# Tuning a minibinder for an IS200-like transposase

The target is the Transposase IS200-like protein from Alcanivoracaceae.

Target sequence: MSSKERVLLQGVPHYVVHKTRDGSPIFRTTVDFNYCERQLLELRREYEVEIHAWCLLPGEVHLLITPTGRATEVSRFMKGLSCRTALFFKKIHGEESPWESRFLSTPVQPSQWVLTIMRMIELLPVTRGLVQKINQYAHSSLRMRCEKTQTSWLDDPEEYLRLGQDRDERRLAYRDYLRLGNNPKEVDFIVNAVTRGLVTGSDRFIREVAEKYGERVYGRPRGRPRKKPRQDSDGPPGDDSEE

Starting binder sequence: SAEKTLIRYILLNTPEEKRPERQKILESKDPKKIRKLFRELQEEGFGPAAFELESYLSLLGIKP

Predicted starting complex, target first:
């Protein structure tokens, strides 16, 4: 496994993913999921991060977060979440945590890609075949965002706020966007970026970041949405995984 | 409607100064104008506007 330095940018949204080895479930019951959800809120208060979207799958955590303090708050937040969920898993199930050693991340160009990644995250339960309709899954930010009566602690990004002047307008506009479903080429672009630790953005944005962080950024997945990245450490659950 | 939603998200990912012209093109549903716009966006690189416009072409039954 290569020891690559993460690209972390202060004030920029990041799509982050932490997976278990071989898809082994770290969240087996509602109690496990609910504990992790509480830790998201507690760690959001403890660290200087904003949380824009989240989805908990049995063996995966997916987040869109922005470090409002130092860029390294992303790593500190994820370490805290992984440690707390690992300790809870051992306490409740008597087993060692199946977490993979490192989380995956990609900085996301502001003003672009943010809504697309929010949609991708919140559609995961459908695209992974856990439910047939998105409102059937409780363990994501979808209900806080899309249900009229649900209280929300999410940090709305500017791109979401631009969807309307009040919560109802934004909720309805975003639900229409979700109903379109994912564009497979967009998903391939994002998945390749996060799997390889690259930046999700335009060629110009990536070059600007590369001037600051050097060669590790240049492997941008531009123009290769059909290319299947070999995830040496990943085996997602399900029959038709694209990893 | 899916059509209006796609136009909305294409324009949100469009520079403000280009939005009136592109809105007119998208609302016209003119295959030649929309294909020309798609090629223009592809030449500018991939991004959400280009991907959503591809979806719009598909919705309208227009070959790229």
């Amino acid at each position: 496994m290569s020891s690559k330095e993460r690209v972390l940018l202060q004030g920029v949204p990041h799509y982050v993913v932490h997976k278990t080895r071989d898809g082994s479930p770290i969240f087996r019951t509602t109690v496990d999921f609910n504990y992790c959800e509480r830790q998201l809120l507690e760690l959001r208060r403890e660290y200087e991060v904003e949380i824009h979207a989240w989805c908990l799958l049995p063996g995966e955590v997916h987040l869109l977060i922005t470090p409002t303090g130092r860029a390294t708050e992303v790593s500190r937040f994820m370490k805290g979440l992984s440690c707390r969920t690992a300790l809870f898993f051992k306490k409740i199930h008597g087993e060692e945590s199946p977490w993979e050693s490192r989380f995956l991340s990609t900085p996301v160009q502001p003003s672009q890609w943010v809504l697309t990644i929010m949609r991708m995250i919140e559609l995961l339960p459908v695209t992974r075949g856990l439910v047939q309709k998105i409102n059937q899954y409780a363990h994501s930010s979808l209900r806080m965002r899309c249900e009229k009566t649900q209280t929300s602690w999410l940090d709305d990004p500017e791109e979401y706020l631009r969807l309307g002047q009040d919560r109802d307008e934004r909720r309805l506009a975003y639900r229409d966007y979700l109903r379109l479903g994912n564009n497979p080429k967009e998903v391939d672009f994002i998945v390749n970026a996060v799997t390889r630790g690259l930046v999700t953005g335009s060629d110009r944005f990536i070059r600007e970041v590369a001037e600051k962080y050097g060669e590790r950024v240049y492997g941008r997945p531009r123009g290769r949405p059909r290319k299947k990245p070999r995830q040496d450490s990943d085996g997602p659950p399900g029959d038709d995984s694209e990893e | 409607s899916a059509e209006k939603t796609l136009i909305r998200y294409i324009l949100l990912n469009t520079p403000e100064e280009k939005r009136p012209e592109r809105q007119k093109i998208l609302e016209s549903k003119d295959p030649k104008k929309i294909r020309k716009l798609f090629r223009e966006l592809q030449e500018e690189g991939f991004g959400p506007a280009a991907f959503e416009l591809e979806s719009y072409l598909s919705l309208l039954g227009i070959k790229p």

All structures and binding effects described here come from computation, not from measurement.

## Helix 4 and the target's Trp113 and Lys185

Does the binder's Phe51 to His variant retain less affinity than the starting design? Yes, it is predicted to retain far less. Phe51, on helix 4, rests against the target's Trp113, Lys185 and Glu186, and its backbone hydrogen-bonds to Asn183. With histidine, no reliable bound arrangement emerges. The smaller, more polar ring probably covers this surface poorly.

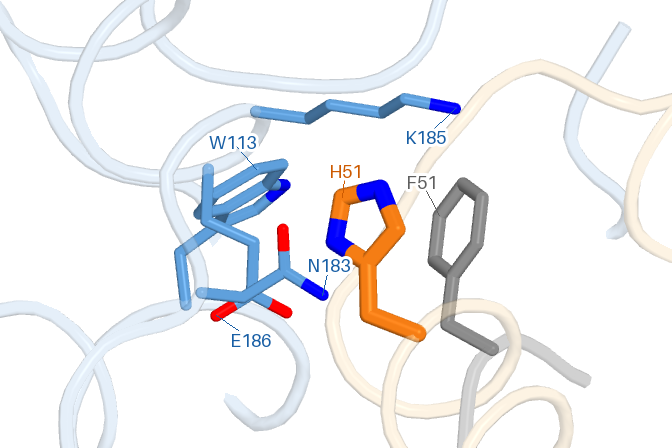
Phe51 to His, with the old side chain in gray, the new one in orange, and the target's Trp113, Asn183, Lys185 and Glu186 in blue. Each close-up shows one of several predicted models, with close polar atoms joined by dashes; the text counts only contacts that most of the models share.

Suppose Phe51 to His comes together with Glu54 to Gly. Would that be an upgrade? No, it is a large predicted downgrade, and the binder's placement is again uncertain. Glycine cannot reproduce Glu54's packing and salt bridge with the target's Lys185, and it may also loosen the helix.

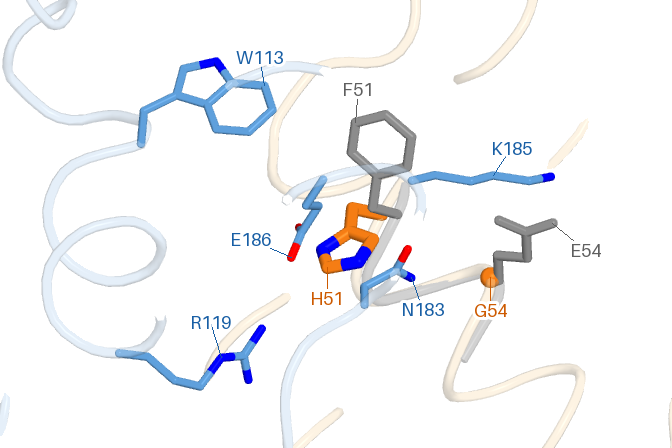
Phe51 to His and Glu54 to Gly, overlaid on the earlier pose, with target residues Trp113, Arg119, Asn183, Lys185 and Glu186.

Is pairing Gly47 to Ser with Glu54 to Trp bad news for binding? Yes, predicted binding falls. Gly47 only grazes the target's Trp113, while tryptophan at 54 lacks the charge that pairs with Lys185. Without a trustworthy model of the complex, or either mutation tested alone, the cause stays open.

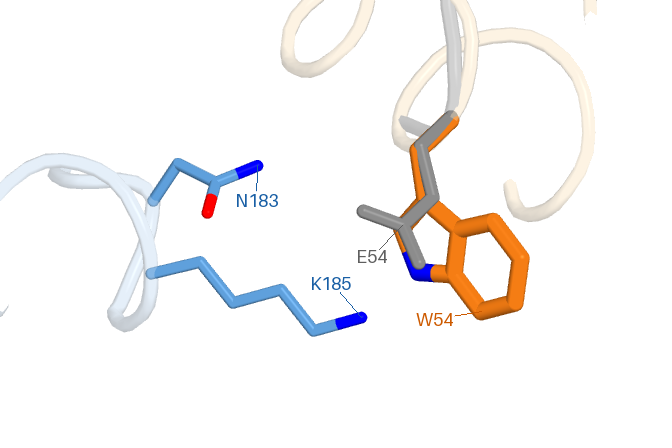
Glu54 to Trp, overlaid on the earlier pose, with target residues Asn183 and Lys185.

## Helix 1 and the target's Leu180

Does the Leu6 to Tyr variant outperform the starting design? Yes, by a wide margin in predicted binding. Both side chains lie against the target's Leu180, but the broad ring may cover it better. On helix 4, Phe51 gains packing against the target's Asn183, and Glu54 gains a hydrogen bond to it. This design becomes the current lead.

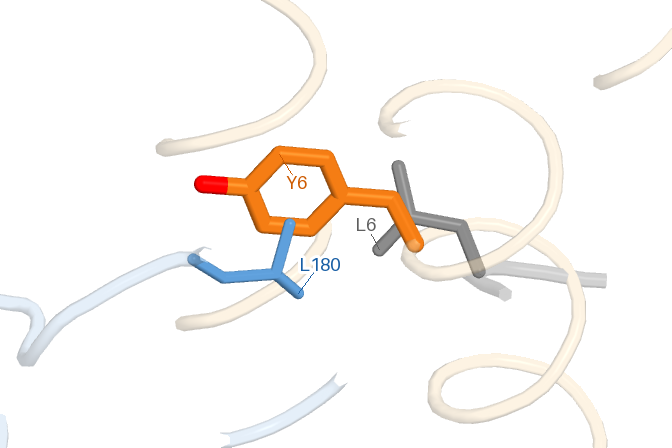
Leu6 to Tyr beside the target's Leu180.

## Helix 4 and the loop before it

What's the likely effect of Phe51 to Lys? A large loss in binding is expected. The ring that meets the target's Trp113, Asn183, Lys185 and Glu186 gives way to a flexible, charged chain, and the binder finds no convincing seat. Like histidine, lysine points to a need for a large nonpolar ring here.

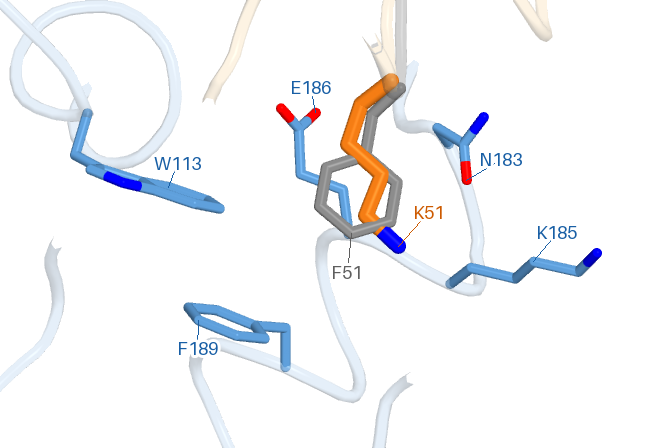
Phe51 to Lys, overlaid on the earlier pose, with target residues Trp113, Asn183, Lys185, Glu186 and Phe189.

Does a design with Phe46 to Tyr and Glu54 to Gln keep less affinity than the current lead? Yes, much less, by prediction. Either ring at loop position 46 merely brushes the target's Trp113. Neutral Gln54 gives up the salt bridge to Lys185 and the hydrogen bond to Asn183, a plausible though unproven cause. The binder's Arg8 also loses its hydrogen bond to the target's Leu163 backbone.

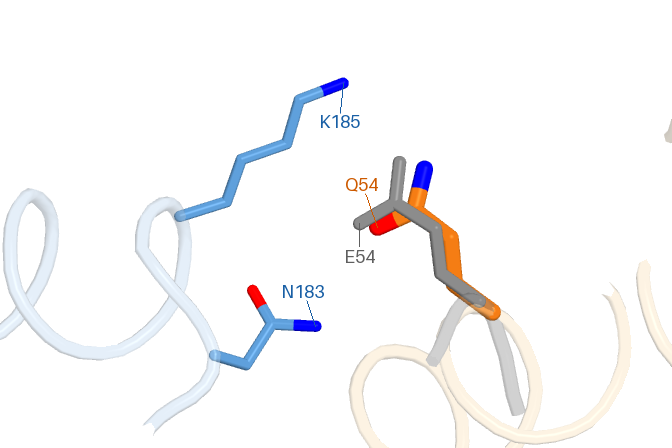
Glu54 to Gln with the target's Asn183 and Lys185.

## The target's Leu115, Leu163 and Tyr177 patch

Would swapping Tyr9 to Arg and Phe46 to Met be an upgrade? No, it is a steep downgrade in modelled binding. Tyr9, on helix 1, nestles against the target's Leu115, Leu163 and Tyr177. Arg9 instead meets Leu180 and sits near the target's Arg119, whose like charge may repel it. The binder shifts, and Thr5, Tyr6 and Arg8 lose contacts. Position 46 still only skims the target's Trp113.

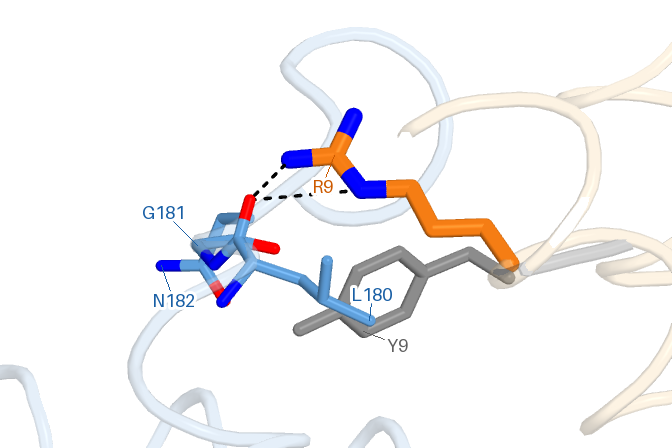
Tyr9 to Arg, with the old binder overlaid on the new pose, beside target residues Leu180, Gly181 and Asn182.

Is Tyr9 to Phe bad news for the binder? No, it is good news for predicted binding. Removing the hydroxyl costs a hydrogen bond to the target's Ala173 backbone, but the ring keeps its hold on Leu115, Leu163 and Tyr177. That bond may not repay the cost of burying a polar group in such a greasy patch. Phe9 joins Tyr6 in the current lead.

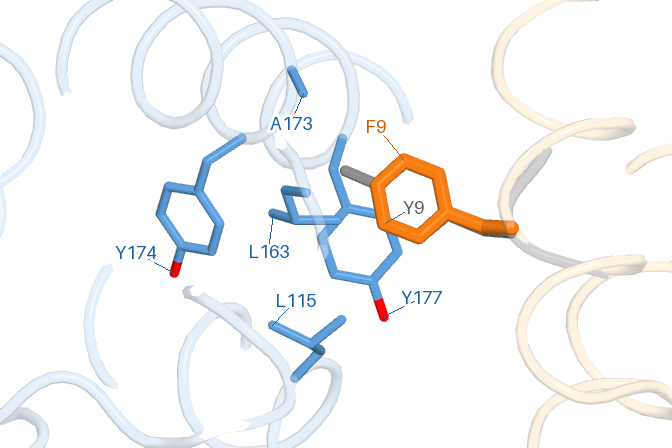
Tyr9 to Phe among the target's Leu115, Leu163, Ala173, Tyr174 and Tyr177.

## The polar side chains of helix 4

Does the Glu52 to Ile variant outperform the current lead? No, it is predicted to bind far more weakly. Glu52 forms a salt bridge with the target's Arg119, though it also lies near the negative Glu186. Isoleucine finds no lasting partner, and the binder moves. The attraction apparently outweighs the repulsion.

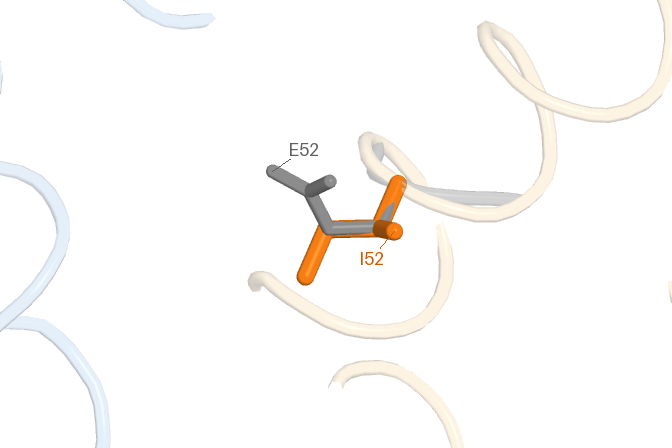
Glu52 to Ile, with the old binder overlaid on the new pose and no target residue near enough to draw.

What is Ser55 to Tyr likely to do? It brings a large computed loss in binding. Serine's hydrogen bond to the target's Asn183 is replaced by ring packing against Asn183 and Pro184. The binder shifts, Phe51 and Glu54 lose contacts with Asn183, and Arg8 loses its bond to the target's Leu163. Tyrosine is probably too bulky here.

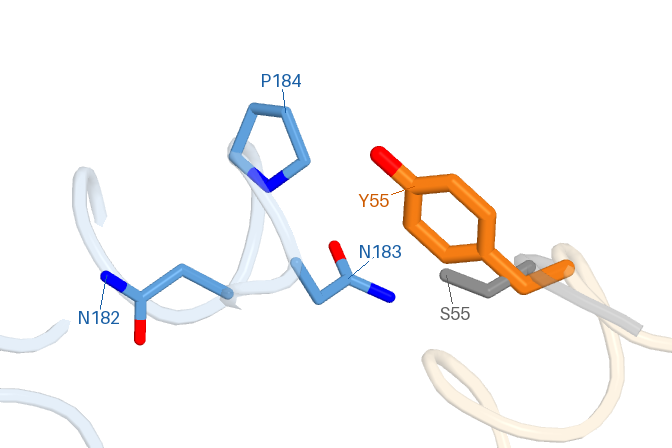
Ser55 to Tyr with the target's Asn182, Asn183 and Pro184.

## Helix 1 and the margins of the interface

Does the Leu12 to Pro variant hold less affinity than the current lead? Yes, its predicted affinity is lower. Leu12 makes only glancing contact with the target's Leu163, and proline makes none that persists. So small a contact explains little. More likely, proline, which lacks a backbone amide hydrogen, disturbs helix 1.

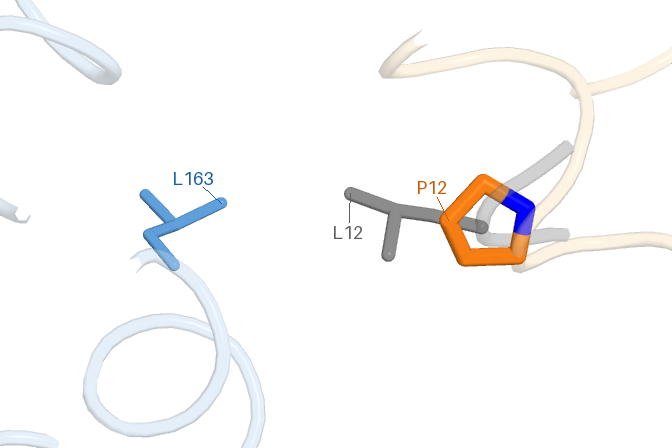
Leu12 to Pro near the target's Leu163.

Suppose Asn13 to Phe and Phe46 to Leu go in together. Is that an upgrade? Yes, modelled binding improves. Asn13 hardly reaches the target's Ser111 and Gln112, whereas Phe13 settles against Tyr177 and takes over Leu115 from the binder's Phe9. Position 46 goes from no stable contact to a light touch on the target's Gln112. The added nonpolar packing is a plausible explanation, but neither mutation is tested alone. Both enter the current lead.

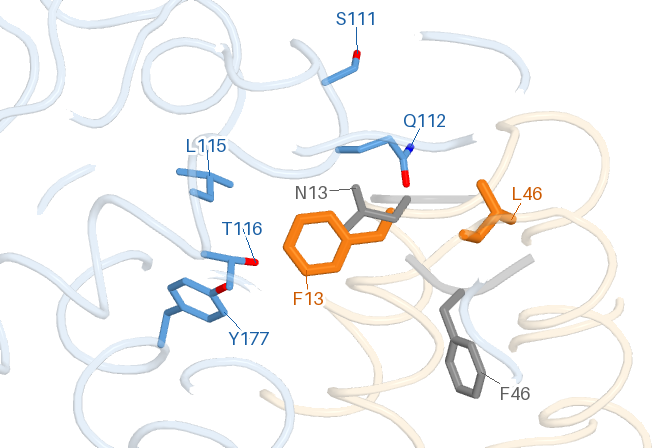
Asn13 to Phe and Phe46 to Leu with the target's Ser111, Gln112, Leu115, Thr116 and Tyr177.

Does Leu57 to Met spell bad news for binding? No, the prediction is neither good nor bad. Neither side chain at this helix 4 position stays in contact with the target, so there seems little to gain or lose. The current lead keeps leucine.

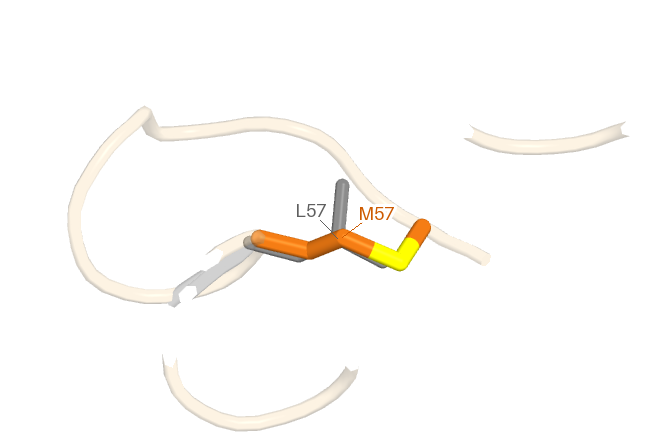
Leu57 to Met, with no target residue near enough to draw.

Does a design with Phe9 to Val and Phe13 to Asn outperform the current lead? No, it falls far short in predicted binding. Val9 reaches the target's Tyr177 but not Leu163, and Asn13 trades packing on Leu115 and Tyr177 for faint contact with Ser111, Gln112 and Trp113. The binder shifts, losing hydrogen bonds from Arg8 and Glu54. Removing both rings probably leaves the nonpolar patch underfilled.

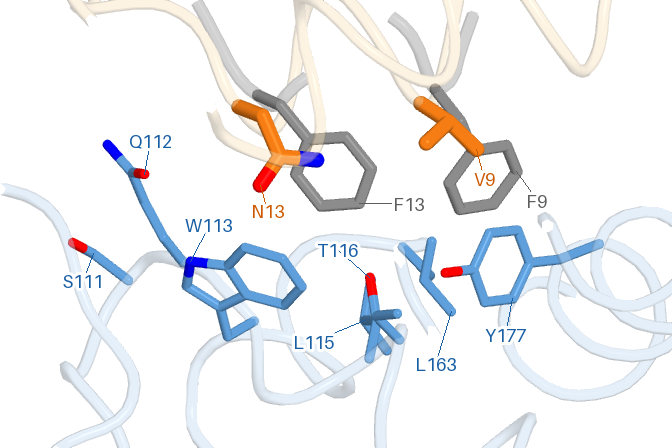
Phe9 to Val and Phe13 to Asn with the target's Ser111, Gln112, Trp113, Leu115, Thr116, Leu163 and Tyr177.

What's the likely effect of Gln23 to Arg with Lys32 to Glu? No real change in binding is expected. These positions, on helices 2 and 3, have no consistent target partner before or after, which probably makes their charges unimportant. Neither mutation is kept.

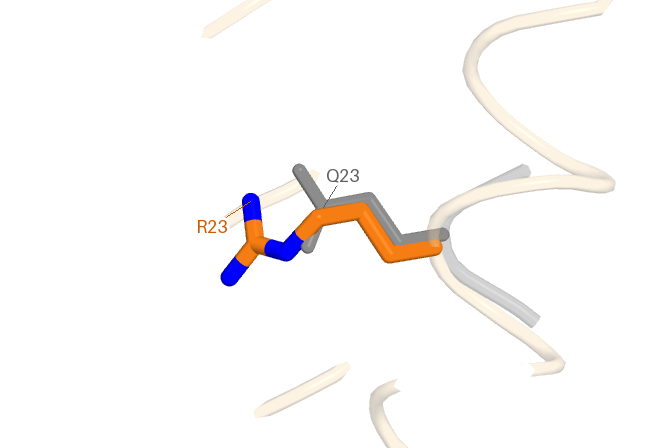
Gln23 to Arg, with no target residue within drawing range.

Does the Ala2 to Leu variant retain less affinity than the current lead? No, it is predicted to retain about the same. At the start of helix 1, leucine leans on the target's Leu180, which alanine scarcely reaches. The binder shifts, and its Glu52 meets Leu180 too. The contacts do not explain why this extra packing brings no gain, and Ala2 stays.

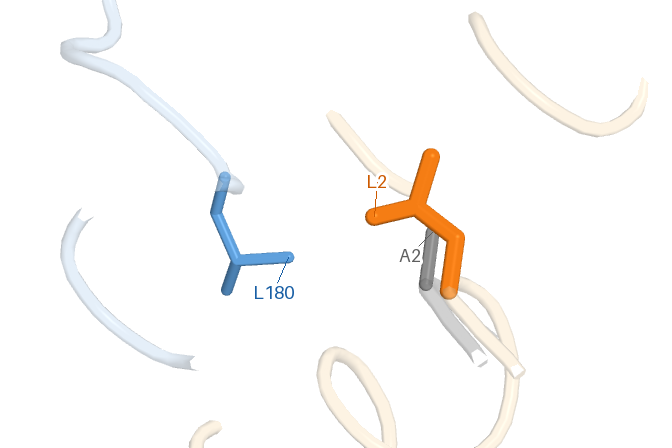
Ala2 to Leu beside the target's Leu180.

## The interface as a whole

The best design of the series carries Leu6 to Tyr, Tyr9 to Phe, Asn13 to Phe and Phe46 to Leu, and is predicted to bind far better than the starting design.

Its sequence: SAEKTYIRFILLFTPEEKRPERQKILESKDPKKIRKLFRELQEEGLGPAAFELESYLSLLGIKP

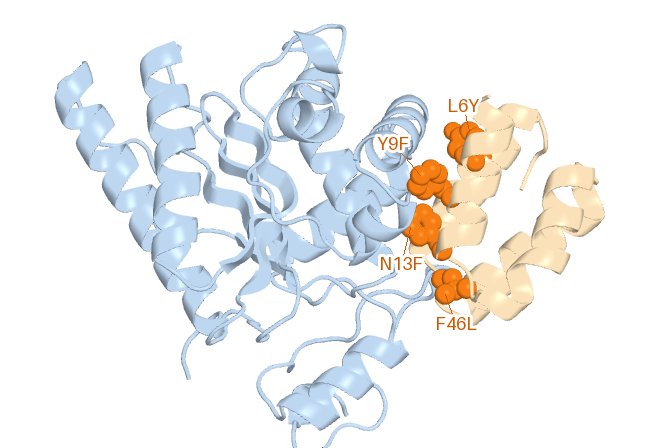
The final complex, with the target in pale blue, the binder in pale orange, and side chains that differ from the start as orange spheres.

On helix 1, the predictions favor aromatic side chains: Tyr6 against the target's Leu180, and Phe9 and Phe13 over its Leu115, Leu163 and Tyr177. Alongside them, Thr5 rests on the target's Asp176 and Leu180, and Arg8 bonds to the Leu163 backbone.

On helix 4, where Pro48 meets the target's Gln112 and Trp113, they favor a nonpolar ring at position 51 with polar neighbors. Glu52 and Glu54 pair with the target's Arg119 and Lys185, and the small Ser55 hydrogen-bonds to its Asn183.

The predictions argue against histidine or lysine at binder position 51, removing the acids at 52 and 54, a bulky ring at 55, proline within helix 1, and giving up the rings at 9 and 13.